Mutations in a nanobody modelled against a nucleoside phosphorylase

The target was the pyrimidine/purine nucleoside phosphorylase of Sulfurovum sp.

Target sequence: MKQFENVNVELEGNSYFDGAVTSRTVNFPDGSRKTLGFMLPGEYEFGTAAAELMEITSGELDVKLPGSDEWLSIKGGESFNVPADSKFQVKVKRVTDYCCSYL

Starting nanobody, numbered sequentially along the chain: EVQLVESGGGVVQPGGSLRLSCAASGFTISDYSMEWVRQAPGKGPEWVSSIAGPPIVMLYADSVKGRFTISRDNSKNTLYLQMNSLRPEDTALYYCARGYKNRDPRRGLYFDYSSQGTLVTVSS

Computed backbone of the complex, before any changes:
């Protein structure tokens, strides 16, 4: 079982659109942060400020990354990178558990 | 005092583009779900698009998907709507609104403050 150790978890999480997208911040001793959350089935567009690594713990989605016309199938155990200052589209097929690292 | 001031409306040909801006003061836009809403003559309000986050997440009404793009600039506390491939049925008064991030506007539009609106006319 994977887990984070020696971290600070922000007590108040974020829930958007009746819980369709959730986010909870985890702060690491080195000053970095990640967010954990769920996405319900549906279509979303996400934006980035910093570059991101999206790791999918469980679930399934299709992603269309910046600069590509193609949809990629992403399943639990897989990940994808998104450049800074960009947008990407997601079609969530089933409840998806994610971890986002801000690079 | 909370204020929302929109600009950028006007008359445009079908197929054209227009960019709306909404400057906010008295609050930080990244703390809220920010909304674009339109109202065509003789019709009720229609939700167009939302932006919330972090993580930054955008939703669109089916009628505008692929044509409209919502964005925000947190350093200027300003919300934007880029409208491309405009059609006569997009003619409406457009206004921005401060919504609630825990609410899904697709299931019911709910907001506490709105701008006065800017007219967009797509003349055929």
């Amino acid at each position: 079982m994977k887990q984070f150790e020696n971290v600070n978890v922000e007590l108040e999480g974020n829930s958007y659109f009746d819980g369709a997208v959730t986010s909870r911040t985890v702060n690491f001793p080195d000053g970095s942060r990640k967010t954990l959350g769920f996405m319900l089935p549906g279509e979303y567009e996400f934006g980035t400020a910093a570059a991101e690594l999206m790791e999918i713990t469980s679930g399934e989605l299709d992603v269309k990354l910046p600069g590509s016309d193609e949809w990629l199938s992403i399943k639990g155990g897989e990940s994808f990178n998104v450049p800074a200052d960009s947008k990407f589209q997601v079609k969530v097929k089933r409840v998806t558990d994610y971890c986002c690292s801000y690079l | 005092e909370v204020q929302l001031v929109e600009s950028g409306g006007g008359v445009v040909q079908p197929g054209g583009s227009l960019r709306l801006s909404c400057a906010a003061s008295g609050f930080t836009i990244s703390d809220y779900s920010m909304e674009w809403v339109r109202q065509a003559p003789g019709k009720g309000p229609e939700w167009v698009s939302s932006i919330a986050g972090p993580p930054i997440v955008m939703l669109y009404a089916d009628s505008v998907k692929g044509r409209f793009t919502i964005s925000r600039d947190n350093s200027k506390n300003t919300l934007y709507l880029q409208m491309n491939s405009l059609r006569p049925e997009d003619t409406a008064l457009y206004y921005c609104a401060r919504g609630y991030k825990n609410r899904d506007p697709r299931r019911g539009l709910y907001f506490d403050y709105s701008s006065q609106g800017t007219l967009v006319t797509v003349s055929s």

All structures and changes in binding described here came from a computational model that assessed predicted interfaces, and none was measured.

The first trial made the mutation Arg103Leu in the binder, and predicted affinity fell slightly. The arginine had only grazed the target's Phe17 and Asp18, whereas the leucine packed against its Tyr16. The binder also shifted, gaining some contacts but losing those that its Ala52 and Pro54 had made with Tyr16, which may have offset the new packing. The starting design remained the incumbent, the best design so far and the basis for the next trial.

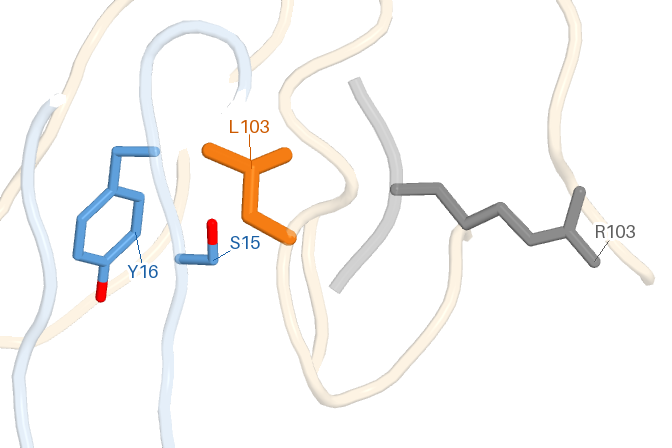
Arg103Leu near target Ser15 and Tyr16, with the old binder laid onto the new pose, the old side chain gray, the new one orange and target residues blue. The close-ups each come from a single predicted structure, whose polar contacts are dashed; the text goes by what most predictions agree on, which may be fewer bonds.

The second trial, Gly53Val, gave a far poorer predicted binder. Glycine had lain just within reach of the target's Tyr16, and with the branched valine in its place the binder could not be positioned reliably.

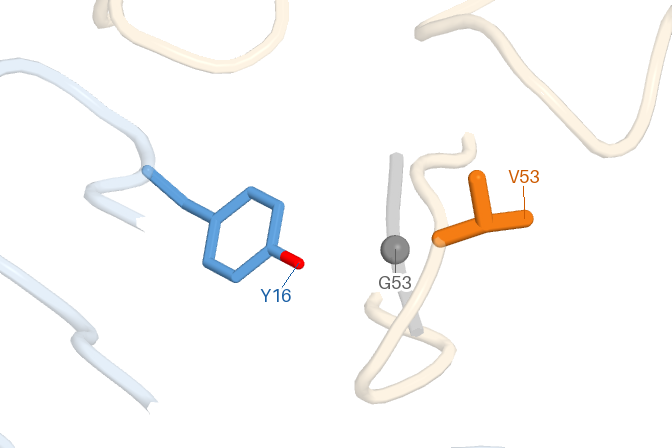
Gly53Val beside target Tyr16.

Gly53Asp, in the third trial, left predicted affinity about the same. The aspartate's backbone formed a hydrogen bond to target Tyr16, and that of binder Pro54 formed another to target Ser23. Against these gains, the binder's Val57, Met58 and Pro105 each lost some packing. The mutation was not kept.

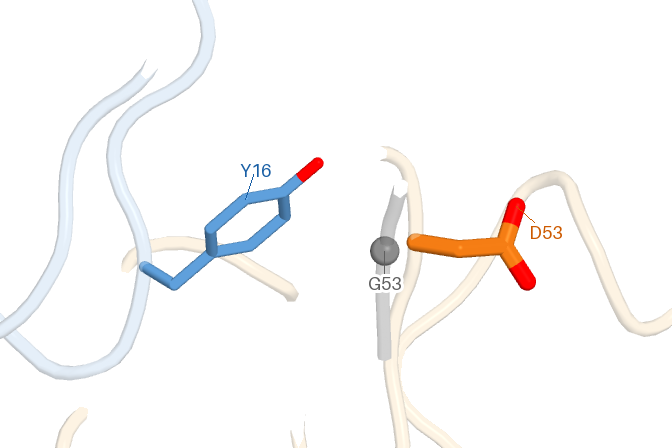
Gly53Asp beside target Tyr16.

With Gly53Ala in the fourth trial, predicted affinity fell sharply. Again no dependable model of the complex emerged. Glycine can fit spaces and backbone shapes that other residues cannot, but the tolerance of aspartate argued against a simple lack of room, and the contacts did not explain the pattern.

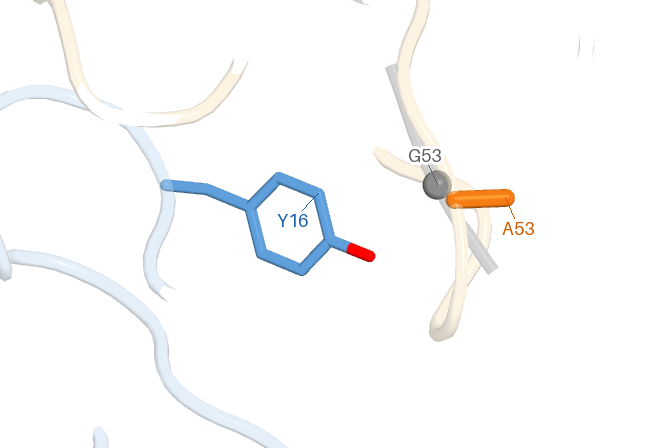
Gly53Ala beside target Tyr16.

The fifth trial combined Val57Leu with Asn102His, and predicted affinity hardly moved. Leucine kept valine's contacts with the target's Phe17 and Phe46 while exchanging Tyr44 for Tyr16 and Val21. Histidine preserved the backbone hydrogen bond with target Asp18 and added hydrogen bonds and packing with Ser15. Other contacts came and went, and binder Tyr60 lost its hydrogen bond to target Glu45, so gains and losses may have cancelled. Neither mutation was retained.

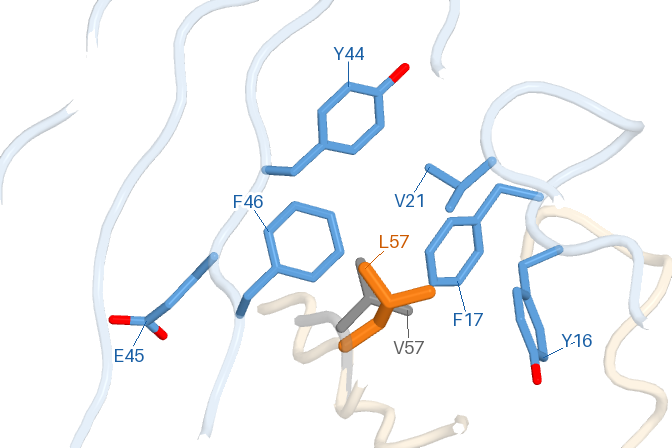
Val57Leu among target Tyr16, Phe17, Val21, Tyr44, Glu45 and Phe46.

Val57Ile and Arg106Asn, paired in the sixth trial, were expected to reduce affinity. Valine had rested against the target's Phe17, Tyr44 and Phe46, while arginine had scarcely reached its Ala20 and Glu43. The variant's placement was too uncertain to reveal new contacts, and the loss could not be assigned to either mutation alone.

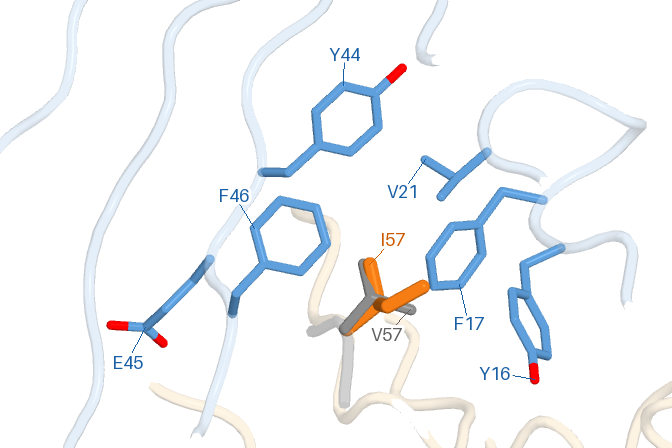
Val57Ile with target Tyr16, Phe17, Val21, Tyr44, Glu45 and Phe46.

The seventh trial, Pro105Phe, made no appreciable difference to predicted affinity. Proline had packed against target Phe17, and phenylalanine met Tyr16 instead as the binder shifted. The binder's Pro54 and Pro55 found new aromatic partners, but the losses included the backbone hydrogen bond between its Met58 and target Glu45. The larger ring seemed to rearrange the interface without net benefit, and the incumbent stood.

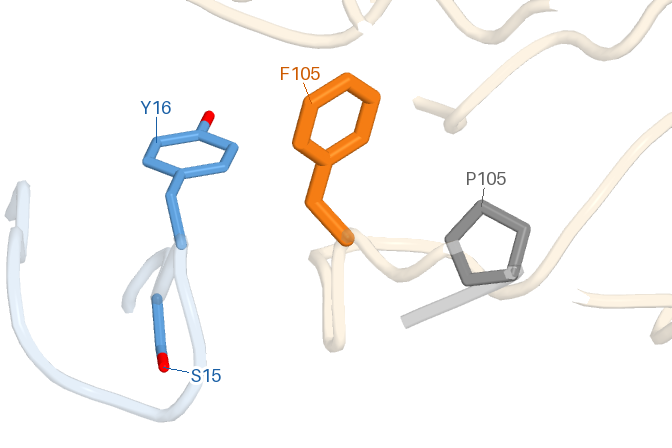
Pro105Phe near target Ser15 and Tyr16, with the old binder laid onto the new pose.

The eighth trial, Pro55Met, gave a better predicted binder. Where proline had touched the target's Ser23, methionine reached its Phe46, Met54, Tyr98 and Cys100 and made a backbone hydrogen bond to its Tyr102. A long, flexible, nonpolar side chain suits such a cluster of aromatic and sulfur-containing residues, and burying it there probably accounted for the gain. The binder shifted as well: its Pro54 gave up a hydrogen bond to target Tyr16 and settled against Asn14 and Tyr102, while its Ile56 gained contact with target Thr48. This variant became the incumbent.

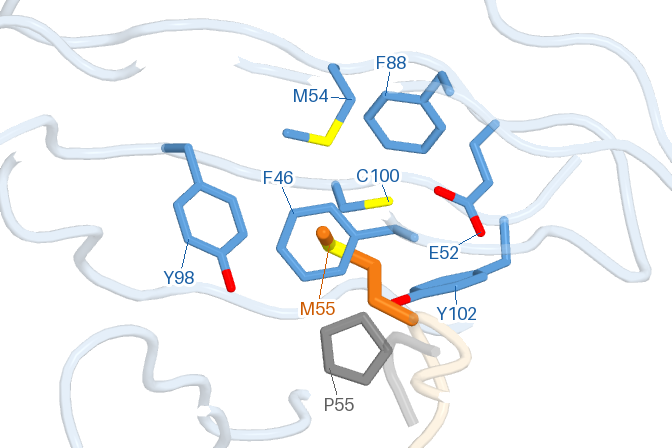
Pro55Met among target Phe46, Glu52, Met54, Phe88, Tyr98, Cys100 and Tyr102.

In the ninth trial, Ile56Asn was expected to reduce affinity greatly. Isoleucine had lain along the target's Gly47, Thr48 and Ala49, with a hydrogen bond between its backbone and that of Gly47. The asparagine variant had no convincing bound arrangement. Asparagine could in principle make the same backbone bond, so the result suggested that the nonpolar side chain helped hold this segment in place.

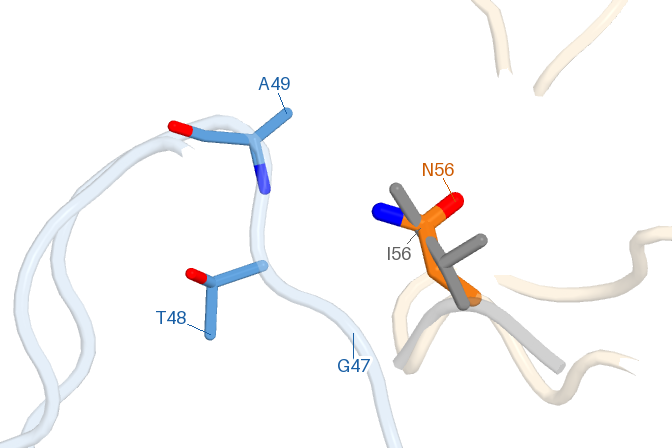
Ile56Asn alongside target Gly47, Thr48 and Ala49.

The tenth trial joined Met55Phe to Ile56Ser, and predicted affinity fell steeply. The binder could no longer be placed with confidence. A rigid ring may have fitted badly where methionine had met the target's Phe46, Met54 and Tyr98, or serine, polar like asparagine, may have failed to replace isoleucine's packing. The trial did not separate these possibilities.

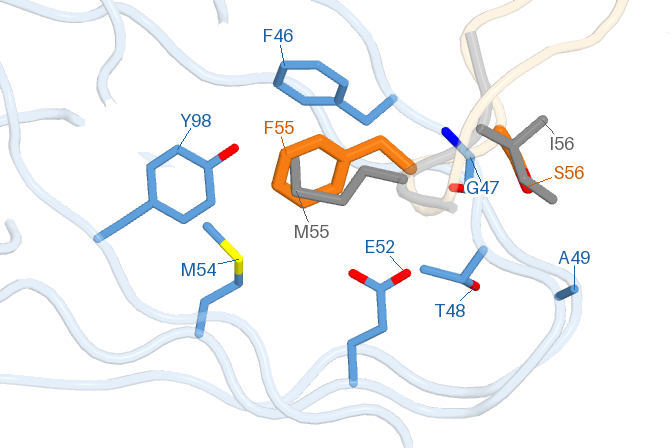
Met55Phe and Ile56Ser with target Phe46, Gly47, Thr48, Ala49, Glu52, Met54 and Tyr98.

Predicted affinity held steady with Met58Thr in the eleventh trial. In the incumbent, this methionine only brushed the target's Gly47 and Lys87, and the shorter threonine made no lasting contact. There had apparently been little to lose, and the mutation was set aside.

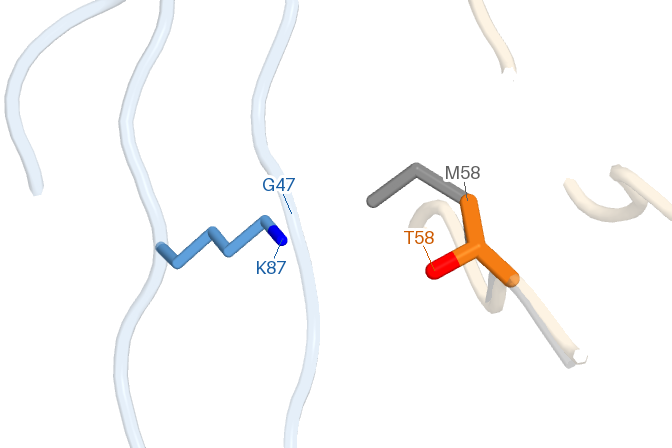
Met58Thr near target Gly47 and Lys87.

The twelfth trial, Arg107Ile, produced neither a better nor a poorer predicted binder. Arginine had formed a salt bridge with target Asp18 in the starting design, but had no persistent partner in the incumbent, which probably explained why its charge was dispensable. Isoleucine found no partner either, and some packing was exchanged elsewhere. The incumbent was unchanged.

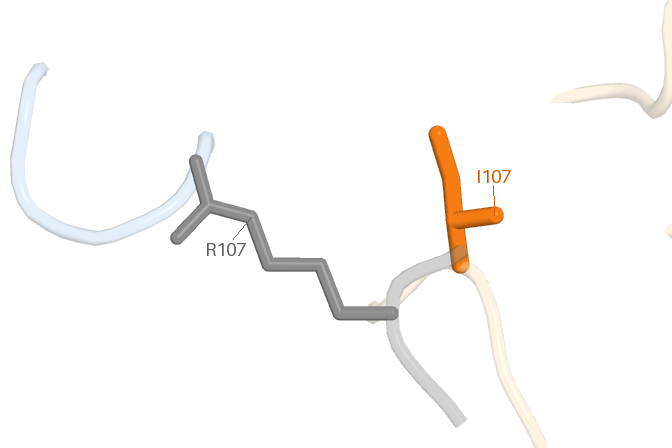
Arg107Ile, with the old binder laid onto the new pose and no target residue close enough to be drawn.

Met58Phe and Arg106Tyr came together in the thirteenth trial, and predicted affinity rose. Phenylalanine packed against the target's Gly47 and Lys87, which methionine had hardly reached. A flat ring can cover the exposed backbone of a glycine and lie along the hydrocarbon part of a lysine, making this a plausible source of the gain. Neither arginine nor tyrosine at binder position 106 made regular contact with the target, but the mutations were not tried separately, so neither could be given sole credit. Both joined Pro55Met in the incumbent.

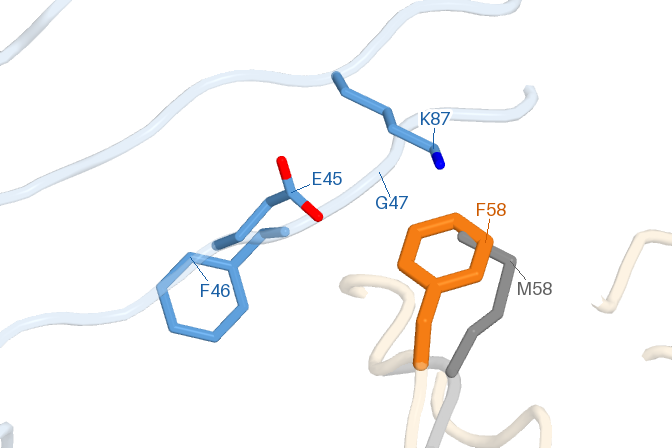
Met58Phe with target Glu45, Phe46, Gly47 and Lys87.

Met55Leu, in the fourteenth trial, was expected to leave affinity much as it was. Leucine kept the packing with the target's Phe46 and Tyr98 and the backbone hydrogen bond to its Tyr102, while trading target Met54 for Phe88. Contacts also rearranged around binder residues 102 to 104. The hydrophobic cluster seemed to accept either side chain, and methionine stayed.

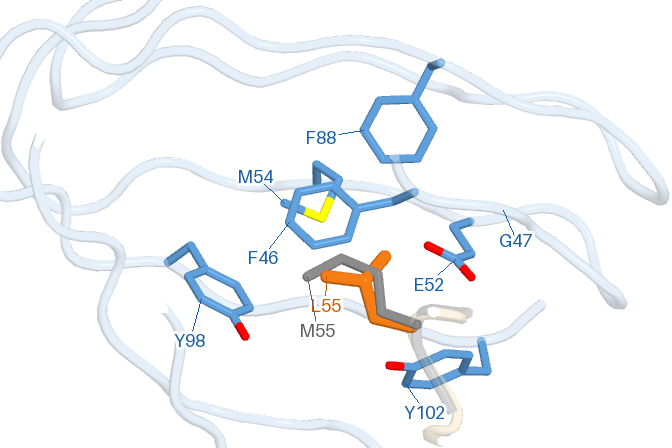
Met55Leu among target Phe46, Gly47, Glu52, Met54, Phe88, Tyr98 and Tyr102.

The fifteenth trial introduced Pro54Val, with little effect on predicted affinity. Valine retained proline's contact with target Tyr102 and also reached Arg33. However, binder Met55 lost its backbone hydrogen bond to that tyrosine, and binder Asp104 lost its bond to the backbone of target Asp18, although their like charges also moved apart. The changes may have balanced, and valine was not adopted.

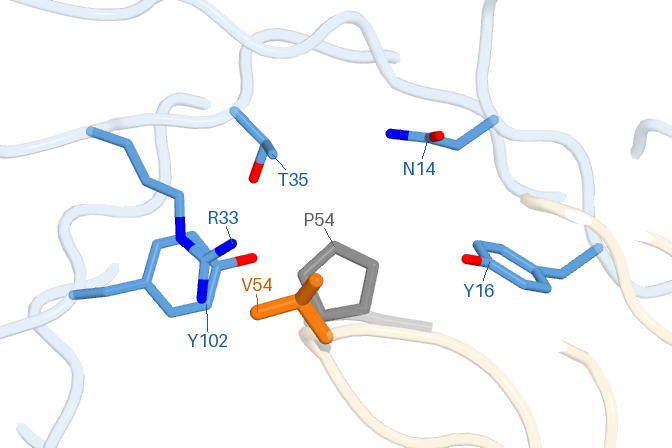
Pro54Val near target Asn14, Tyr16, Arg33, Thr35 and Tyr102.

In the sixteenth trial, Pro54Tyr was expected to enhance affinity. Like valine, tyrosine added target Arg33 to proline's contact with Tyr102, but its broad ring offered more surface to the arginine's flat, charged group and to the neighbouring aromatic ring. The hydrogen bonds lost with valine survived, binder Met55 gained contact with target Phe88, and binder Asp104 again moved its charge away from target Asp18. The advantage over valine probably lay in adding aromatic packing while preserving those bonds. The mutation was kept.

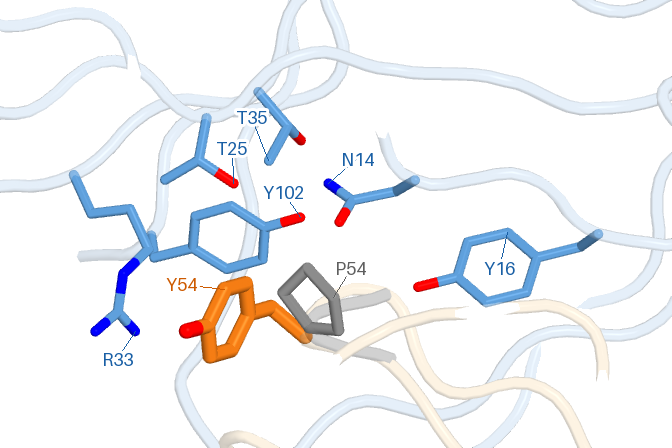
Pro54Tyr near target Asn14, Tyr16, Thr25, Arg33, Thr35 and Tyr102.

The best design overall carried Pro54Tyr, Pro55Met, Met58Phe and Arg106Tyr. It was a far better predicted binder than the starting nanobody, although its interface was modelled with only moderate confidence.

Final sequence: EVQLVESGGGVVQPGGSLRLSCAASGFTISDYSMEWVRQAPGKGPEWVSSIAGYMIVFLYADSVKGRFTISRDNSKNTLYLQMNSLRPEDTALYYCARGYKNRDPYRGLYFDYSSQGTLVTVSS

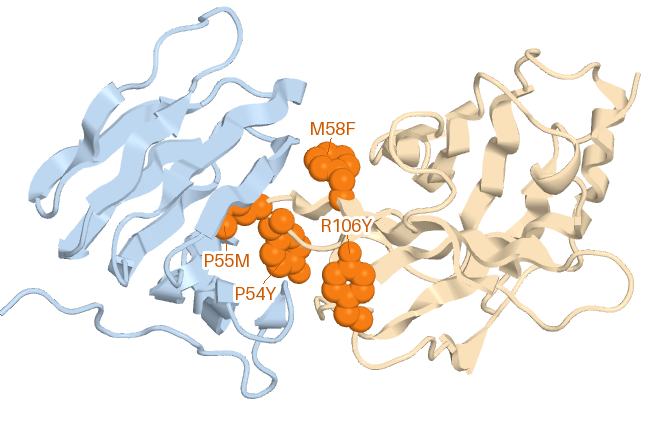
The whole final complex, with the target pale blue, the binder pale orange and the side chains that differ from the start as orange spheres.

Against this target, the predictions favored a run of hydrophobic and aromatic side chains at binder positions 54 to 59. Position 54 did best with tyrosine against the target's Arg33 and Tyr102, and position 55 with methionine or leucine reaching its Phe46, Phe88 and Tyr98. Isoleucine suited position 56, where it combined packing with a backbone hydrogen bond to target Gly47. Binder Val57 and Leu59 covered target Phe17, and phenylalanine at 58, favored in company with Tyr106, lay against target Gly47 and Lys87. The binder's Asn102 and Asp104 supplied a more polar patch along the target stretch from Asn14 to Asp18.

The predictions disfavored a polar replacement for binder Ile56, alanine or valine in place of Gly53, the pairs Met55Phe with Ile56Ser and Val57Ile with Arg106Asn, and, slightly, leucine at 103. They gave little reward for exchanging one contact for another, and favored designs that extended nonpolar packing while keeping the backbone pairing with target Gly47.